Q: What surface of trimethylguanosine synthase does this nanobody cover? Here are the sequences.

Target: MATPEKKSIVIDAFAGAGGNAIAFAQSTKWKRVYAIEKDPAILECAKHNAKIYGVEDKITWFQGDCFDILKNQLKDLAPYSVIFASPPWGGPGYRSNSVFNLSNMEPYSIETLYSEFSAFTTDMALFLPRTSDLRQLAALAKNGSKVMVMHYCMDGASKALCAYYGDLKFE

Starting nanobody: DVQLVESGGGVVQPGGSLRLSCVASGYTSDLYMMGWYRQAPGKEREKVAHIYTNGIAIYADSAKGRFTISRDESKNTVYLQMNSLRPEDTAAYYCRAQDSITGKDYWGQGTLVTVSS

The two are predicted to dock like this:
Amino acid sequence: MATPEKKSIVIDAFAGAGGNAIAFAQSTKWKRVYAIEKDPAILECAKHNAKIYGVEDKITWFQGDCFDILKNQLKDLAPYSVIFASPPWGGPGYRSNSVFNLSNMEPYSIETLYSEFSAFTTDMALFLPRTSDLRQLAALAKNGSKVMVMHYCMDGASKALCAYYGDLKFE
Amino acid sequence: DVQLVESGGGVVQPGGSLRLSCVASGYTSDLYMMGWYRQAPGKEREKVAHIYTNGIAIYADSAKGRFTISRDESKNTVYLQMNSLRPEDTAAYYCRAQDSITGKDYWGQGTLVTVSS
């Protein structure tokens, strides 16, 4: 993921067990990875995983709701930050052959995610179902801005896509 | 429990310089932000500068160009170098730190800075 030159922080808004935060820490592109997870048991797993991969000193972990942390603890860092989010997609409906309506994501619709994250920065990358409704993704972009969509193929796994907003570019 | 101890305050003439220090102890998790606030008599406490674990420093407009915040992460110490001091910089200066896990704020006891004119 390419970034504007001035932005040196990546915020992993839904860190889970730490997979993406660890990958960002290994990439050497970021001065700092800030990773947010609200479940304390999952957060402890993520910290353990980061230790195993030798990157625990490159990640600052936050316990709590990502929207609250962005609005409060990290508010002043917005000009230096990009958001990466791999949100929950809801139940198995995203695995059907039909176009997935992103307004049906649970617990947060795409509109809610975009609204909350764009209040902090428009430079965001969203990891979404492969079958996502591309019209919904395009409609979120502010006047004159564009969305870039990249599909990911994983060996032996379901494909997904990543939507890049703001000044983010795929490398 | 986290404790913050400030030092370096004093009396200085206009145009002079002071360096404030704040040492954190008793922390069990990351202090992702440390910073300086000030409160002049009869006024509300105001931000002077923050520094984050990535080294990014953010300044209030009144401090830009004159004050520099820095952090020695190995000693968990934050400094405020104050140059070109003015009478309106006269205040009690307080160290602040925040914990990334608990969200808890910690404040020091304050150190007095007087710029006499």

A: It covers several strands and an adjoining helix. Numbered sequentially along each chain, the target offers nonpolar I9, F62 and L77, aromatic W61 and Y80, polar Y34, T60 and Q73, and charged R32 and D76. All three nanobody CDR loops take part, and framework K47 forms a salt bridge with target D76. Every structure and outcome here is computed by a model rather than measured at the bench.

Q: What do the nanobody substitutions T53S and S100Y do?

A: This variant scores far below the start, which remains the running best. T53 in CDR2 normally hydrogen-bonds to target Y34 and T60, while S100 in CDR3 bonds to the backbone of target W61 and rests against F62. The variant cannot be placed reliably, so crowding by the bulky tyrosine is only a guess.

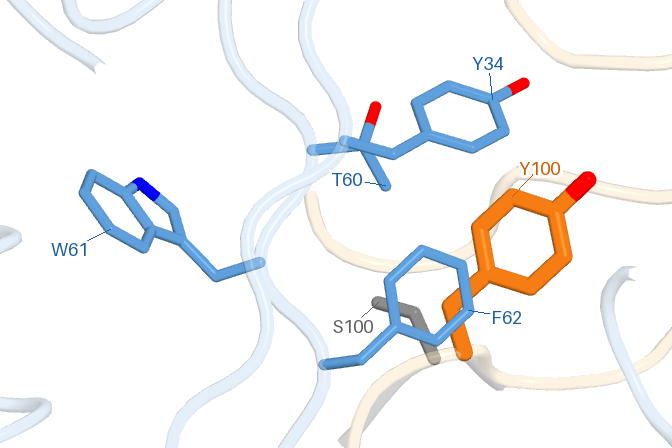
S100Y is overlaid on the earlier pose near target T60, W61 and F62, with the old side chain gray, the new one orange and target residues blue. Throughout, dashed lines are the polar contacts of just the one model drawn; the text counts only contacts that most of the models share.

Q: What about T53D with I56F?

A: The pair is predicted to bind better and becomes the running best. D53 keeps threonine's hydrogen bonds and adds a salt bridge to target R32. F56, also in CDR2, still meets target L77 and Y80, though it and N54 both lose target I9. Nanobody S100 gains a backbone hydrogen bond with target Q63. Charge pairing plausibly helps, but neither substitution is tested alone.

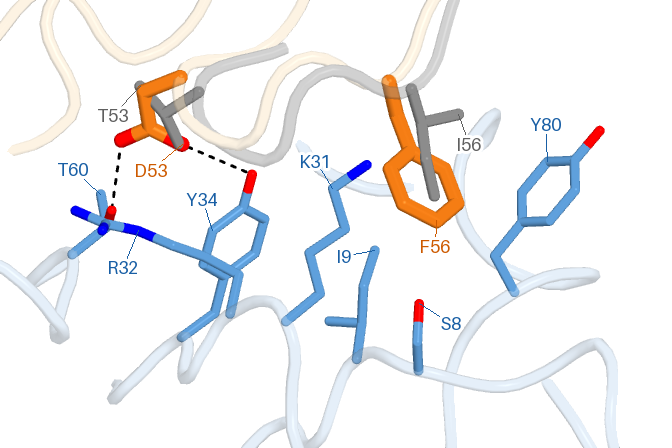
T53D and I56F are shown with target I9, R32, Y34, T60 and Y80.

Q: And F56Y with S100V?

A: They are predicted to be very damaging and are dropped. No dependable pose emerges. Tyrosine adds a hydroxyl where phenylalanine meets target L77 and Y80, and valine removes one beside the backbone of target W61, so either could be responsible.

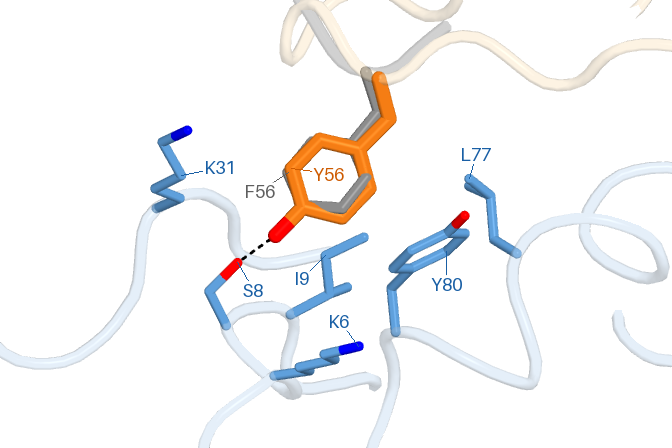
F56Y appears with target I9, K31, L77 and Y80.

Q: How do I58K and S100Q fare?

A: The variant scores far below the running best, and its placement is uncertain. I58 in CDR2 lies against target D76, so lysine might seem a natural partner, but nanobody K47 already pairs with that acid. Glutamine may also be too long for serine's spot beside target W61.

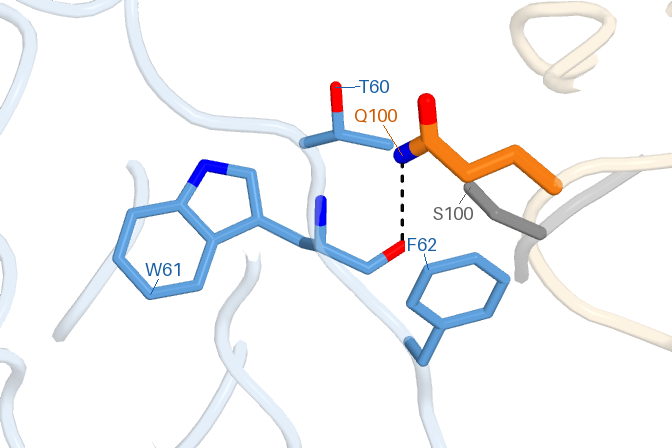
S100Q is shown beside target T60, W61 and F62.

Q: What happens with Y52F and D53N?

A: Predicted binding is much worse, with no trustworthy structure to inspect. Y52 in CDR2, which leans on target L77, loses its hydroxyl, and position 53 loses the charge that pairs with target R32. Both substitutions roughly preserve shape, suggesting that shape alone is insufficient here.

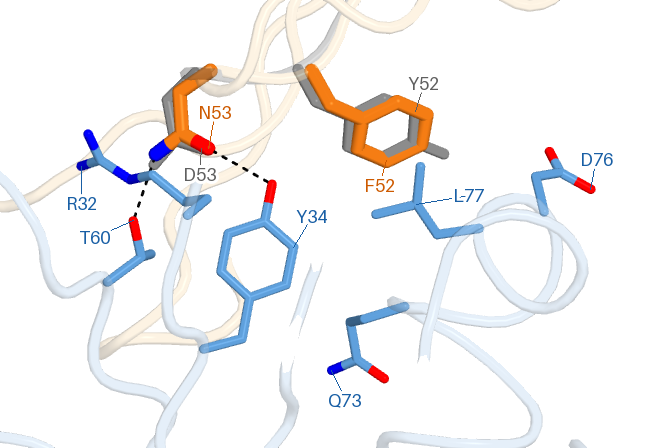
Y52F and D53N appear with target R32, Y34, T60 and L77.

Q: And Y32F together with S100N?

A: This variant scores below the running best and is set aside. In CDR1, F32 loses tyrosine's hydrogen bond to the backbone of target Q73, while adding target Y34 and L74 to its contacts. N100 still bonds to target W61, but the backbone bond with target Q63 goes, as does nanobody I101's contact with W61. Asparagine may unsettle the loop.

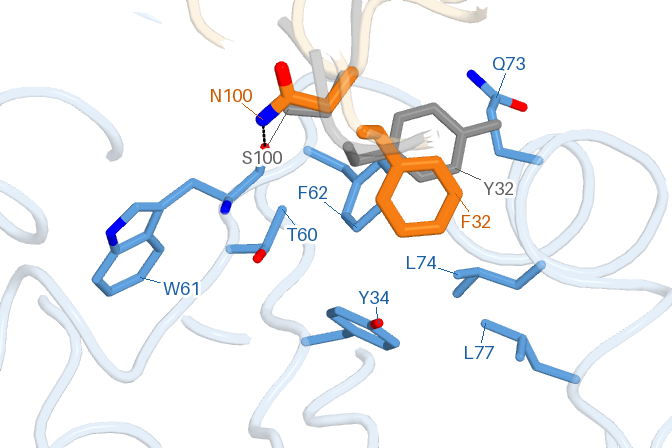
Y32F and S100N are shown among target Y34, W61, F62, Q73 and L74.

Q: What comes of N54A with F56L?

A: The combination is predicted to be advantageous and is the new running best. In CDR2, A54 keeps asparagine's contact with target R32 and also reaches I9, a suitable neighbor for a methyl group. L56 retains target Y80 but gives up L77. Smaller nonpolar side chains may let the loop settle more comfortably, though their contributions cannot be separated.

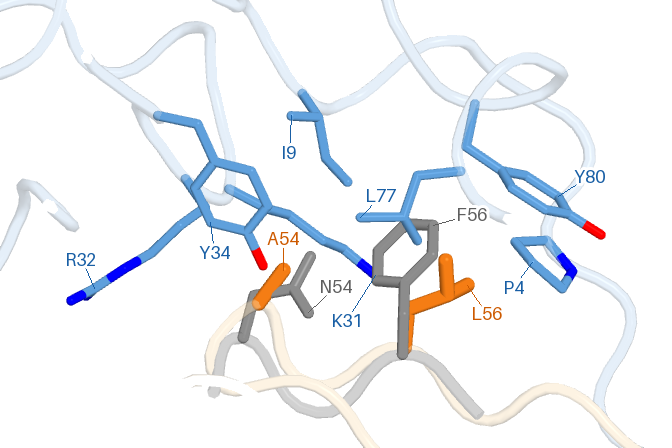
N54A and F56L appear with target I9, R32, L77 and Y80.

Q: From there, what do Y52L and L56F do?

A: They score far below the running best. L52 still touches target L77, and F56 spreads across target I9, K31, L77 and Y80. However, nanobody Y32 loses its bond to target Q73, and A54 leaves target I9. Since F56 features in an earlier improvement, suspicion falls more on the loss of Y52.

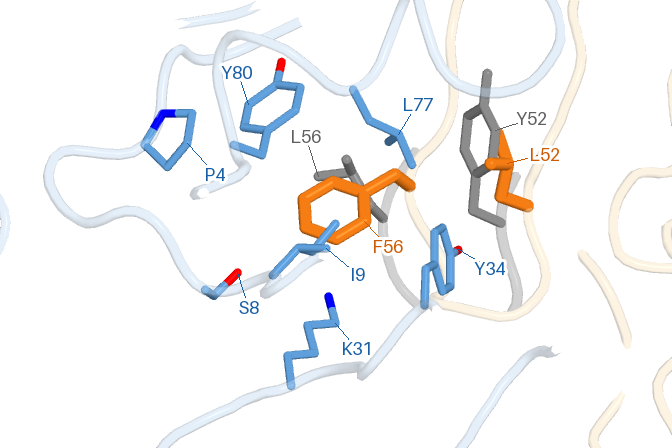
Y52L and L56F are shown with target I9, K31, L77 and Y80.

Q: How about Y32H and L56G?

A: This pair is predicted to bind much worse. H32 stays against target F62 and Q73 without the backbone hydrogen bond, and glycine, lacking a side chain, abandons target Y80. A new bond from nanobody H50 to target D76 apparently cannot compensate.

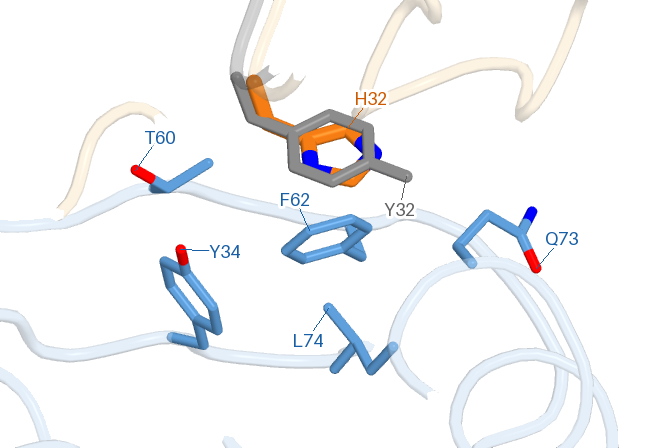
Y32H appears beside target Y34, F62, Q73 and L74.

Q: And D53F with G103N?

A: The prediction is severe damage. F53 lies against target R32 and T60 but cannot make aspartate's salt bridge or hydrogen bonds, and neighboring A54 loses target I9 and R32. In CDR3, N103 turns a glancing contact with target Q73 into a hydrogen bond. The lost polar network probably outweighs that addition.

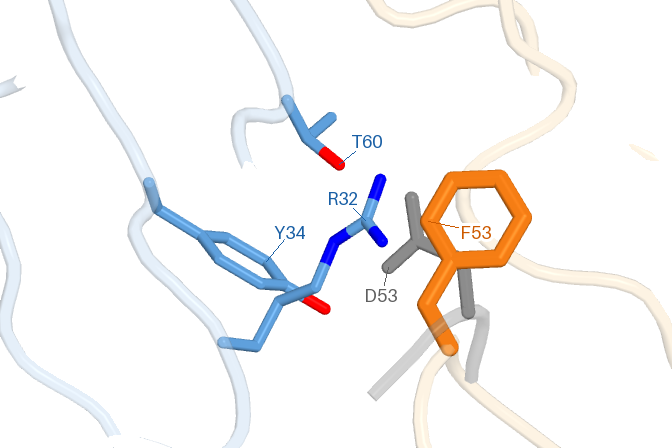
D53F is shown with target R32, Y34 and T60.

Q: What is the effect of A57D and Y59I?

A: They are predicted to be tolerated, scoring about level with the running best, which stays in place. Neither CDR2 position has a lasting contact with the target before or after, which likely explains the indifference.

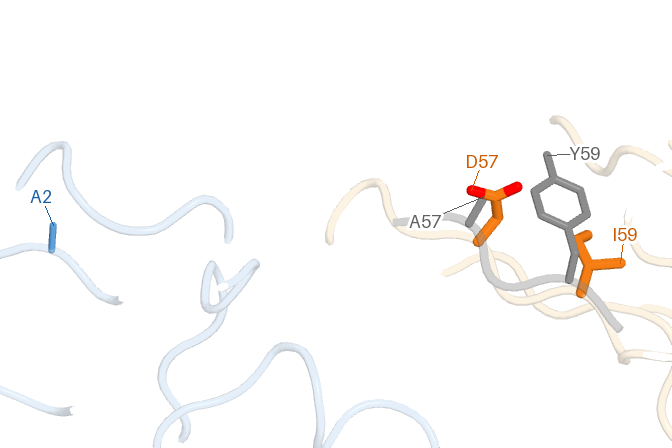
A57D and Y59I are drawn with target A2.

Q: What about Y52R and Y59H?

A: The variant scores far below the running best and has no reliable pose. Position 59 has just tolerated a substitution, so the likelier cause is putting a charged arginine where an aromatic ring meets nonpolar target L77.

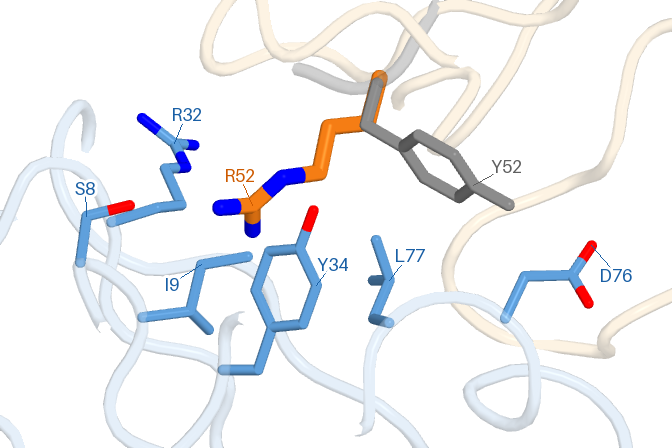
Y52R is overlaid on the earlier pose near target R32, Y34, D76 and L77.

Q: And Y32F paired with A54D?

A: Predicted binding is about unchanged, and the running best stands. The nanobody shifts, however. D54 forms a salt bridge with target R32 and bonds to Y34 and T60, while nanobody D53 loses its bridge and its Y34 bond. F32 again trades its hydrogen bond for broader contact. Nanobody K47 swaps target D76 for a bond to Y80, and nanobody R96 approaches the similarly charged target K75. Gains and losses seem to cancel, with the second acid largely taking over the first one's job.

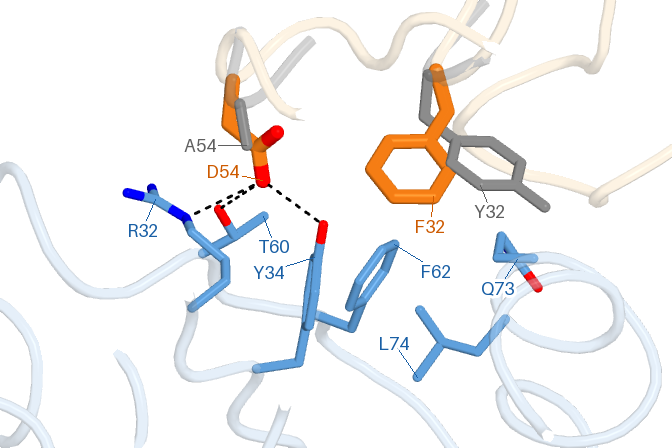
Y32F and A54D appear near target R32, Y34, T60 and F62, with the old binder overlaid on the new pose.

Q: How do Y52V and S100P turn out?

A: Together they are predicted to be highly damaging. V52 still reaches target L77, and P100 sits against target T60 and F62, but the hydrogen bond to target W61 disappears, and nanobody A54 loses target I9. Extra contacts from nanobody Y32 do not rescue the variant. The missing ring, the missing bond or both may be to blame.

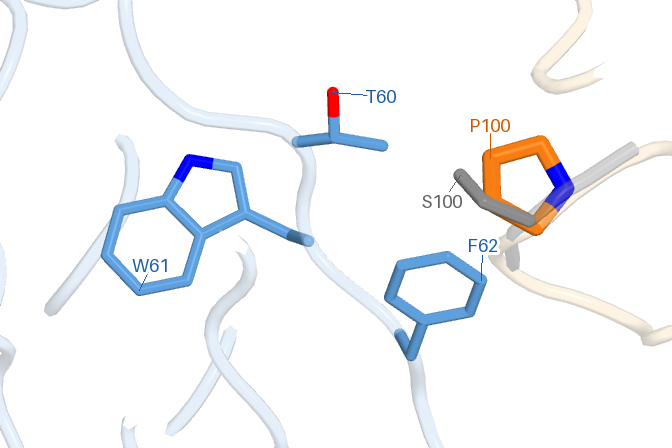
S100P is shown with target T60, W61 and F62.

Q: What do L56I and D99S do?

A: This variant scores above the running best and replaces it. I56 touches target L77 as well as Y80, so its branching may fit that patch better than leucine's. Position 99 in CDR3 has no steady target contact either way, so contacts cannot explain any effect of removing its charge.

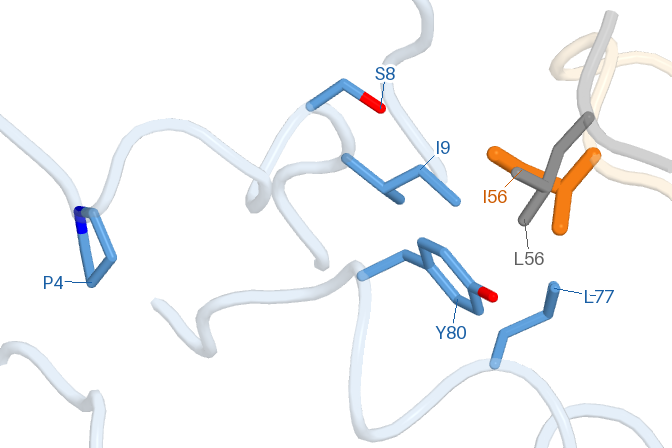
L56I appears with target I9, L77 and Y80.

Q: Which design is best overall?

A: That last variant, which carries T53D, N54A and D99S, with position 56 back at isoleucine. It scores far above the start, and its interface is predicted with confidence.

Final nanobody: DVQLVESGGGVVQPGGSLRLSCVASGYTSDLYMMGWYRQAPGKEREKVAHIYDAGIAIYADSAKGRFTISRDESKNTVYLQMNSLRPEDTAAYYCRAQSSITGKDYWGQGTLVTVSS

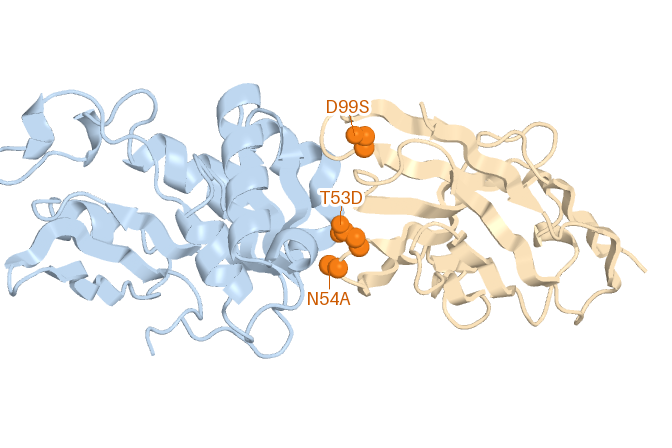
The final complex shows the target in pale blue and the nanobody in pale orange, with T53D, N54A and D99S as orange spheres.

Q: So what does this target want from a binder?

A: The predictions favor an aspartate at nanobody position 53, facing target R32, Y34 and T60, with a small alanine at 54 near target I9 and a nonpolar side chain such as isoleucine at 56 against target L77 and Y80. They also favor keeping nanobody Y52 on target L77, and the small, hydrogen-bonding S100 beside the target's W61 strand. Nanobody Y32 against target F62 and Q73, I101 against target W61, and K47 and I58 at target D76 complete the interface, while nanobody positions 57 and 59 look permissive.

The predictions argue against replacing nanobody Y52 or S100, removing the charge at 53 or stripping the side chain from 56. Every variant doing so scores lower, although each carries another substitution, so these preferences remain inferences.